# An antibody Fv against a DUF1918 domain-containing protein

The target was a DUF1918 domain-containing protein from Actinomycetota: MLNNGIGAQPYAPEPMPKGTRVRVRNTLGSWAGGFEIVGVDHTGYRLRRVSDGVVLPMPIVATEVRKS

The starting Fv, numbered sequentially along each chain, was: VH: QVQLVQSGAEVKKPGSSVKVSCKASGGTFSNIYISWVRQAPGQGLEWMGGISLITGIANYAQKFQGRVTITADESTSTAYMELSSLRSEDTAVYYCARRLTQPDYRFYYFTNALDIWGQGTTVTVSS VL: QSALTQPASVSASPGQSITISCTGTSSDIGDYDEVSWYQQHPGKAPKLLIFDVKIRASGVSHRFSGSKSGNTASLTISGLQAEDEADYYCSSGDDDDRYVFGTGTKVTVL

The two are predicted to dock like this:
Amino acid sequence: MLNNGIGAQPYAPEPMPKGTRVRVRNTLGSWAGGFEIVGVDHTGYRLRRVSDGVVLPMPIVATEVRKS
Amino acid sequence: QVQLVQSGAEVKKPGSSVKVSCKASGGTFSNIYISWVRQAPGQGLEWMGGISLITGIANYAQKFQGRVTITADESTSTAYMELSSLRSEDTAVYYCARRLTQPDYRFYYFTNALDIWGQGTTVTVSS
Amino acid sequence: QSALTQPASVSASPGQSITISCTGTSSDIGDYDEVSWYQQHPGKAPKLLIFDVKIRASGVSHRFSGSKSGNTASLTISGLQAEDEADYYCSSGDDDDRYVFGTGTKVTVL
Repeated sequence: MLNNGIGAQPYAPEPMPKGTRVRVRNTLGSWAGGFEIVGVDHTGYRLRRVSDGVVLPMPIVATEVRKS
Repeated sequence: QVQLVQSGAEVKKPGSSVKVSCKASGGTFSNIYISWVRQAPGQGLEWMGGISLITGIANYAQKFQGRVTITADESTSTAYMELSSLRSEDTAVYYCARRLTQPDYRFYYFTNALDIWGQGTTVTVSS
Repeated sequence: QSALTQPASVSASPGQSITISCTGTSSDIGDYDEVSWYQQHPGKAPKLLIFDVKIRASGVSHRFSGSKSGNTASLTISGLQAEDEADYYCSSGDDDDRYVFGTGTKVTVL
């Protein structure tokens, strides 16, 4: 594992690539679709809602994102 | 209260086209995705496609790719579905319906549920 | 692309309970919780009953409930009433491109 003060990858799975269509786990425990990965960082995936093109204001943690 | 009001019944000849409108009115109007669903006489429901009224981005069922065009006019809150090269088996009631939007503290999302339906538009294709 | 299978008909007497099945694939139902149920009376548009497998739409009677197990979702109507006689459809969706409806179930109240 590469260890540095920044840019370290804090989770085990390899990130899904930009452009991947994904579902996001909502507060009801359901998997809501209609999202696309536009970036990833140490906090999670940056997502765009496909229906209106809006990039969500905060990244979504990887455990709450899965491939459609 | 939000309502979806569709244009009136159409009688068409084979080979022609039909364009059905679906106007959203009443209540608070925001970020709406409209789906189009048809139902031939005595048959089940069949999804054709849909469109975001905000972005104008349309999606199509594979069966209808190349024959259906779905458009939107955000300024009038109206979606349109145009089906070309009509055949007798296109005789059906055509519905528009809104995808249910659910809030989440981080975002909102669409379910695949259709919570508000138009009254339906009967299209009859006969020689 | 009608991937969701329902029984063609189900019947029962007033006051009984019935269950309508809706079977798809893991990508339709098993892996995701985006199953909806609709009621349609003759000559009318469909009415949403249940979404996200088990959440009742606003104003829908608690006599209607939904569940899933594996690749099969179920709608249960308890305390069957004459007005429940209708066609019932499930749906599921690929969030990117489409909804898929079930084949439909005619419910007859005897």

None of these binders was made or assayed, so all structures and binding effects are computed predictions.

## CDR-L1, CDR-H1 and CDR-H2

Under the first edit, light-chain Y32Q in CDR-L1, predicted affinity hardly moved. The tyrosine had lain against target R23 and S68 and hydrogen-bonded to the backbone of K67. Glutamine retained only the R23 contact, and light-chain E34 lost its salt bridge to that arginine. The ring thus appeared dispensable, but the starting design remained the running best.

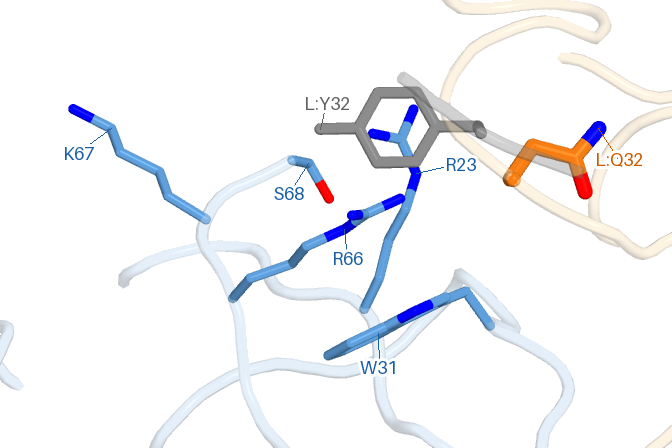
Light-chain Y32Q near target R23, K67 and S68, with the old side chain gray, the new one orange and target residues blue. Dashes in these pictures mark polar contacts in a single prediction; the discussion ignores those that don't recur across predictions.

The second step combined heavy-chain Y33V in CDR-H1 with I57V in CDR-H2, and the predicted result was a gain in binding. Y33 had only grazed target S51, and I57 had no lasting contact; V33 packed against S51, and V57 against D52 and G53. Heavy-chain T55 and N59 gained hydrogen bonds to the target backbone, although light-chain E34 lost its salt bridge. Smaller side chains may have let this target loop settle closer. Neither edit could be credited alone, and both were carried forward.

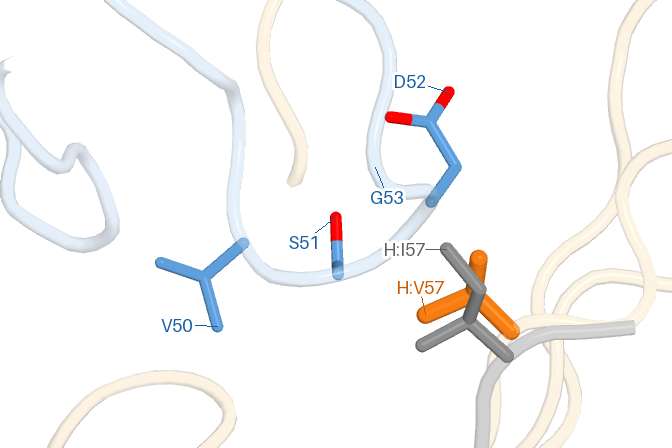
Heavy-chain I57V near target V50, S51, D52 and G53, with the old binder laid onto the new pose.

Carrying heavy-chain T55S in CDR-H2, the Fv was probably a weaker binder than the running best. Threonine had rested on target D52 and hydrogen-bonded to its backbone, whereas the variant could not be placed reliably. Since serine keeps the hydroxyl, the missing methyl group may have mattered.

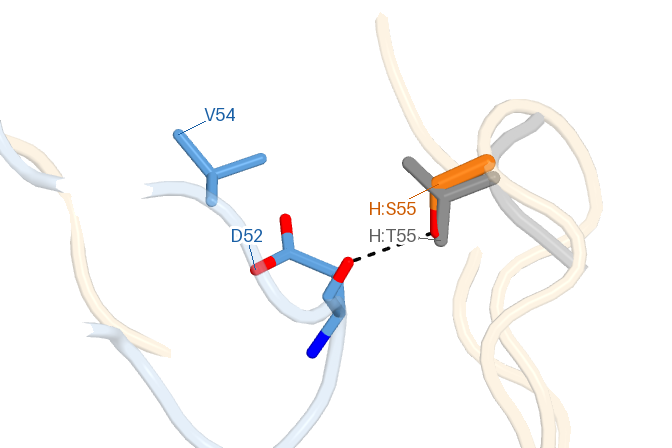
Heavy-chain T55S beside target D52 and V54.

## The light-chain loops

Under light-chain E34L in CDR-L1, modelled affinity fell. Glutamate had formed a hydrogen bond with the backbone of target G33, which a leucine side chain cannot do. The variant's binding mode was uncertain, but the site seemed to prefer a polar partner.

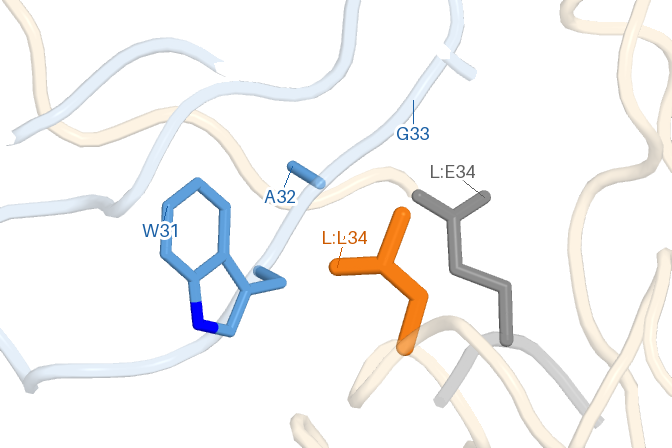
Light-chain E34L beside target W31, A32 and G33.

For light-chain R98L in CDR-L3, the computed result was a loss relative to the running best. Arginine had merely brushed target S68, and no dependable pose emerged with leucine. So marginal a contact did not explain the loss.

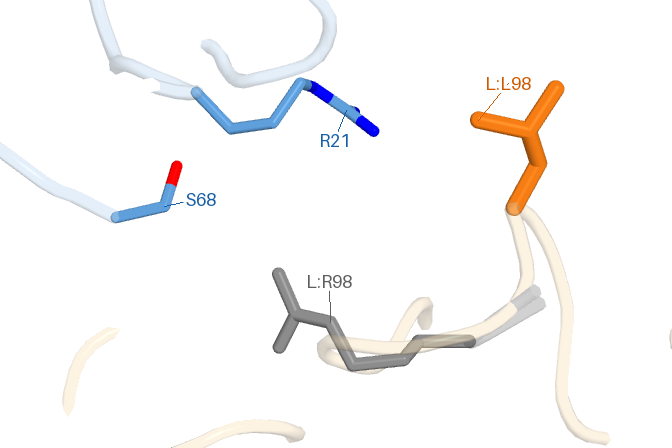
Light-chain R98L near target R21 and S68, with the variant laid onto the earlier design's pose.

## CDR-H3 and the neighboring loops

Carrying heavy-chain R106Y and F107L, both in CDR-H3, the Fv was predicted to bind far more weakly. R106 had formed a salt bridge with target E64 and a hydrogen bond to the R25 backbone. F107 had occupied a hydrophobic patch made of target V24, F35, L56 and I60. The variant lacked a convincing pose, and this step alone could not separate the lost charge from the lost ring.

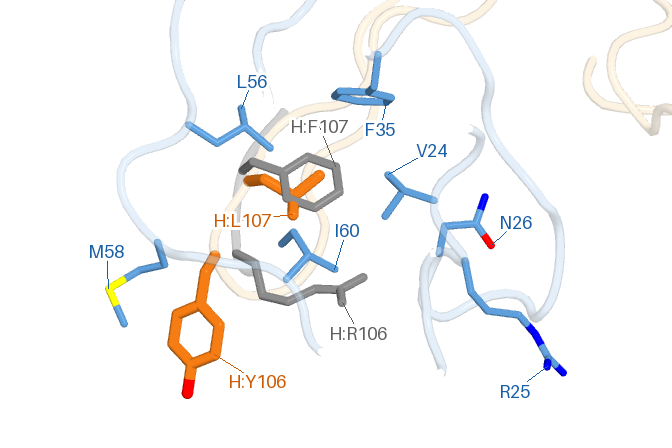
Heavy-chain R106Y and F107L among target V24, R25, N26, F35, L56, M58 and I60.

Under heavy-chain R106A, predicted affinity declined. Alanine has neither the charge to pair with target E64 nor the reach to bond to the R25 backbone. The complex was poorly defined, consistent with arginine helping to anchor the loop.

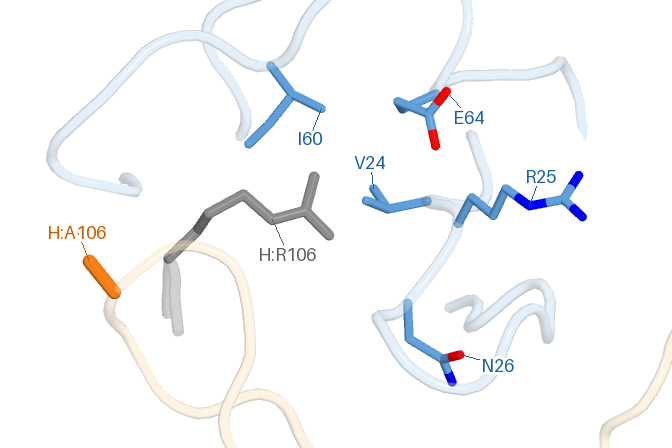
Heavy-chain R106A near target V24, R25, N26, I60 and E64.

For heavy-chain F107I, the calculation indicated a loss of binding, and it left the pose unresolved. Isoleucine is hydrophobic too, but its shorter, branched side chain presumably could not span target V24, F35, L56 and I60 as the flat ring had.

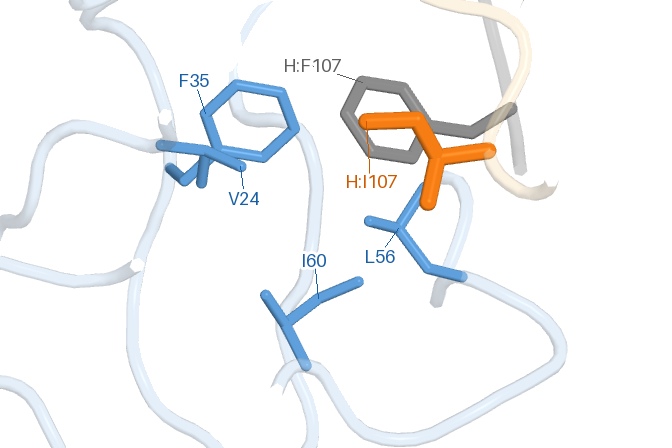
Heavy-chain F107I facing target V24, F35, L56 and I60.

With heavy-chain T55K in CDR-H2 and Y108D in CDR-H3, the Fv was probably a weaker binder. T55 had engaged target D52, while Y108 had packed against target R49 and hydrogen-bonded to it through its own backbone. Each new charge was opposite to that of its target neighbor, yet no reliable complex resulted. Fit may have outweighed charge pairing, though neither edit was isolated.

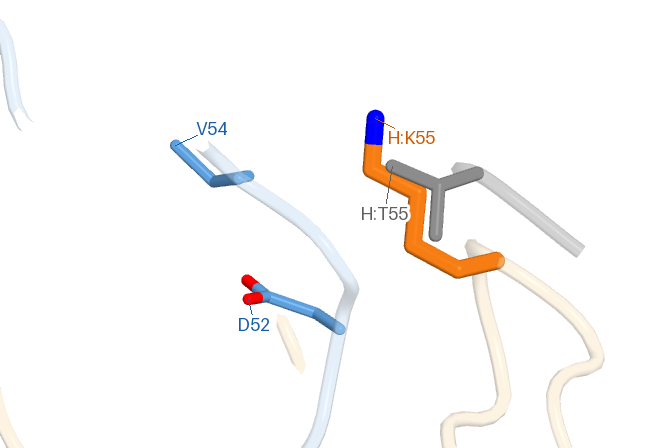
Heavy-chain T55K beside target D52 and V54.

Under heavy-chain R106Y alone, modelled affinity dropped. The pose was uncertain, and tyrosine's bulk and hydroxyl apparently could not replace arginine's bonds to target E64 and R25. The loss was smaller than when F107L accompanied it, suggesting that the leucine had added a cost of its own.

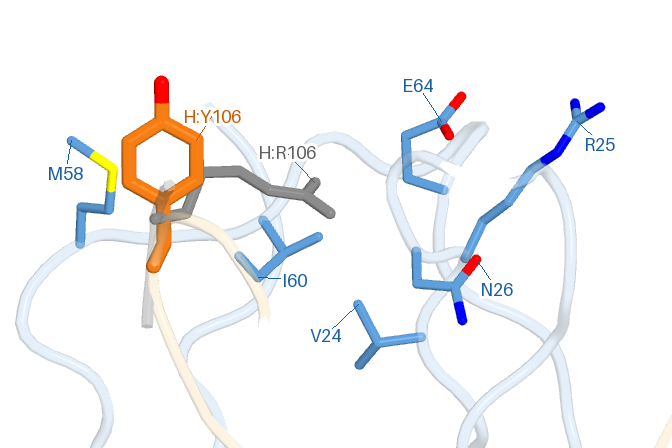
Heavy-chain R106Y near target V24, R25, N26, I60 and E64.

For heavy-chain T101L in CDR-H3, the predicted result was a large gain over the running best. Threonine had made no persistent contact, whereas leucine packed against target R49, plausibly along the nonpolar stretch of its side chain. The pose also shifted. Heavy-chain R99 gained a hydrogen bond to target S51, and heavy-chain D104 gained packing against target N26 and a hydrogen bond to T27. Meanwhile, heavy-chain T55, V57 and N59 gave up contacts acquired in the second step. The benefit may therefore have come from the rearrangement as well as from the new contact. T101L was carried forward.

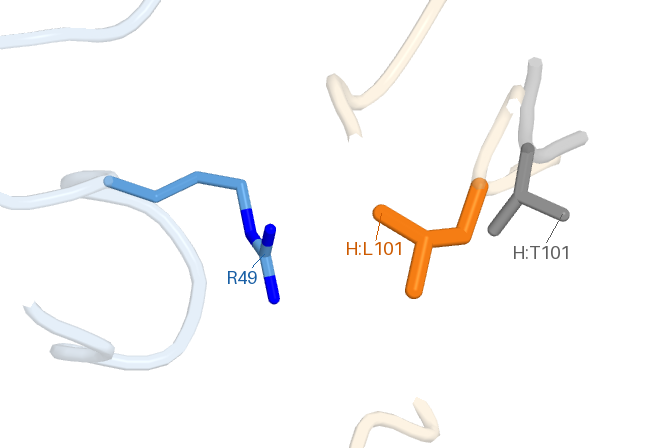
Heavy-chain T101L beside target R49.

Carrying the heavy-chain reversion V33Y together with Y105R in CDR-H3, the Fv was expected to bind much more weakly. V33 had packed against target S51, while Y105 had only skimmed T27. The variant could not be positioned with confidence. Renewed bulk near S51 may have interfered, but the new arginine could equally have been responsible.

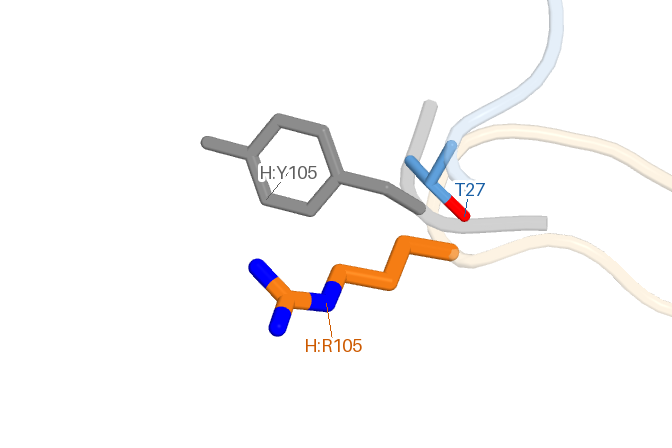
Heavy-chain Y105R beside target T27.

Under heavy-chain F107L alone, predicted affinity fell sharply. In the shifted pose, phenylalanine had covered target V24, N26, F35 and L56; with leucine, no credible pose was found. Together with F107I, this suggested that the patch needed the breadth of an aromatic ring as well as hydrophobicity.

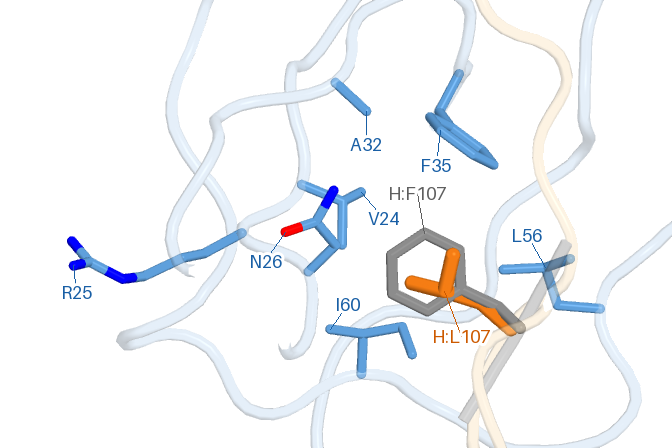
Heavy-chain F107L among target V24, R25, N26, A32, F35, L56 and I60.

## Contacts around target R23, R49 and D52

When the heavy-chain reversion L101T was paired with light-chain E34Y, the computed result was a loss of binding. Threonine gave up leucine's packing against target R49, although heavy-chain Y108 gained contacts there. Light-chain E34, which in the running best again held both the R23 salt bridge and the G33 backbone bond, became a tyrosine that only grazed target R23, W31 and G33. Either edit could have contributed.

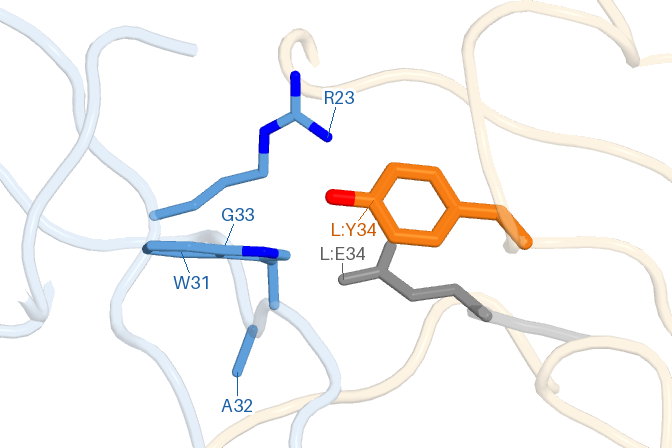
Light-chain E34Y near target R23, W31, A32 and G33.

Carrying heavy-chain N31S in CDR-H1, the Fv was probably a stronger binder than the running best. Asparagine had hydrogen-bonded to target D52; serine preserved that bond and also packed against the aspartate. Its shorter side chain may have allowed a closer approach, and the edit was retained.

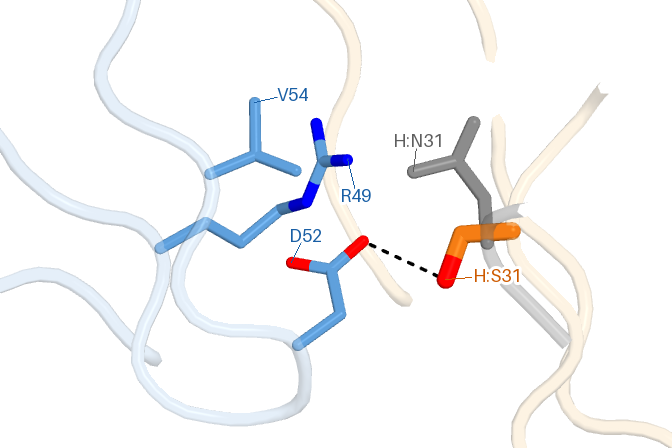
Heavy-chain N31S near target R49, D52 and V54.

Under heavy-chain R106G, modelled affinity fell steeply, and the binding mode became uncertain. Glycine removed the salt bridge with target E64 and may also have loosened CDR-H3. The lost positive charge, shared with the alanine and tyrosine variants, was the simplest common explanation.

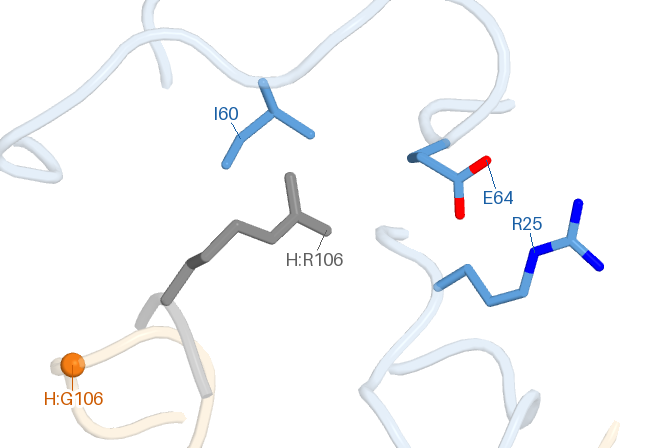
Heavy-chain R106G near target R25, I60 and E64.

For heavy-chain F110D in CDR-H3, the prediction was approximate parity with the running best. Phenylalanine had lain across target R49, S51 and D52, whereas aspartate hydrogen-bonded to S51. Elsewhere, heavy-chain S52 and I54 gained contacts with the same target loop, while light-chain D96 lost its salt bridge to target R21. These changes may have offset one another, and the edit was not adopted.

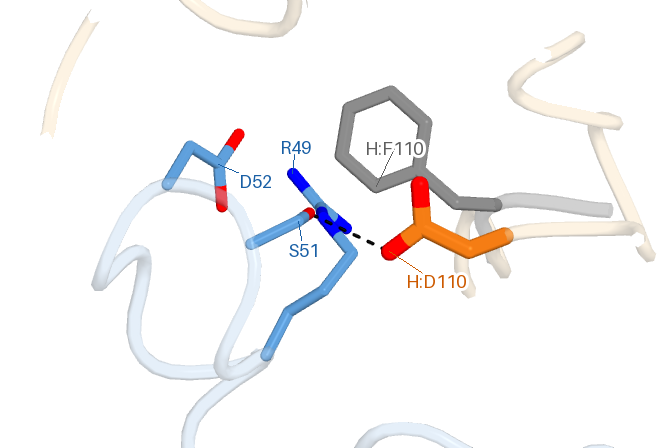
Heavy-chain F110D beside target R49, S51 and D52.

## The interface as a whole

The best design carried heavy-chain N31S, Y33V, I57V and T101L. It was predicted to bind far better than the starting Fv, although its modelled interface was only moderately certain.

Its sequence was: VH: QVQLVQSGAEVKKPGSSVKVSCKASGGTFSSIVISWVRQAPGQGLEWMGGISLITGVANYAQKFQGRVTITADESTSTAYMELSSLRSEDTAVYYCARRLLQPDYRFYYFTNALDIWGQGTTVTVSS VL: QSALTQPASVSASPGQSITISCTGTSSDIGDYDEVSWYQQHPGKAPKLLIFDVKIRASGVSHRFSGSKSGNTASLTISGLQAEDEADYYCSSGDDDDRYVFGTGTKVTVL

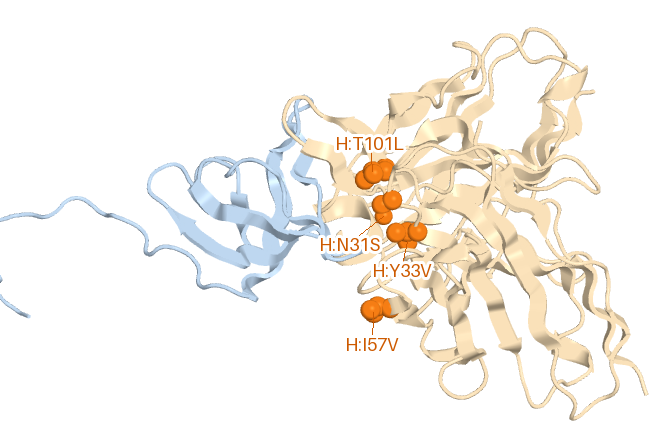
The final complex, with the target pale blue, the binder pale orange and side chains that differ from the start shown as orange spheres.

The predictions favored an interface built around CDR-H3. At heavy-chain 107 they called for phenylalanine over the target's V24, F35 and L56 patch; at 106, arginine paired with target E64; and at 101, leucine against target R49. Heavy-chain D104 and Y109 supplied further contacts around target N26, but were never varied.

Around the target's S51 and D52 loop, compact heavy-chain side chains were preferred: serine at 31, threonine at 55, and valines at 33 and 57, the valines having been introduced only as a pair. On the light chain, the models favored glutamate at 34, facing target R23 and G33, and arginine at 98, for reasons the contacts left unclear. Light-chain 32 and heavy-chain 110 each tolerated a polar replacement for the ring, without predicted benefit.

The edits to avoid, on these predictions, were aliphatic substitutes for heavy-chain F107, neutral substitutes for R106, trimming T55 to serine, and leucine at light-chain 34 or 98. Placing opposite charges beside target R49 and D52 together, at the expense of existing packing, was also disfavored.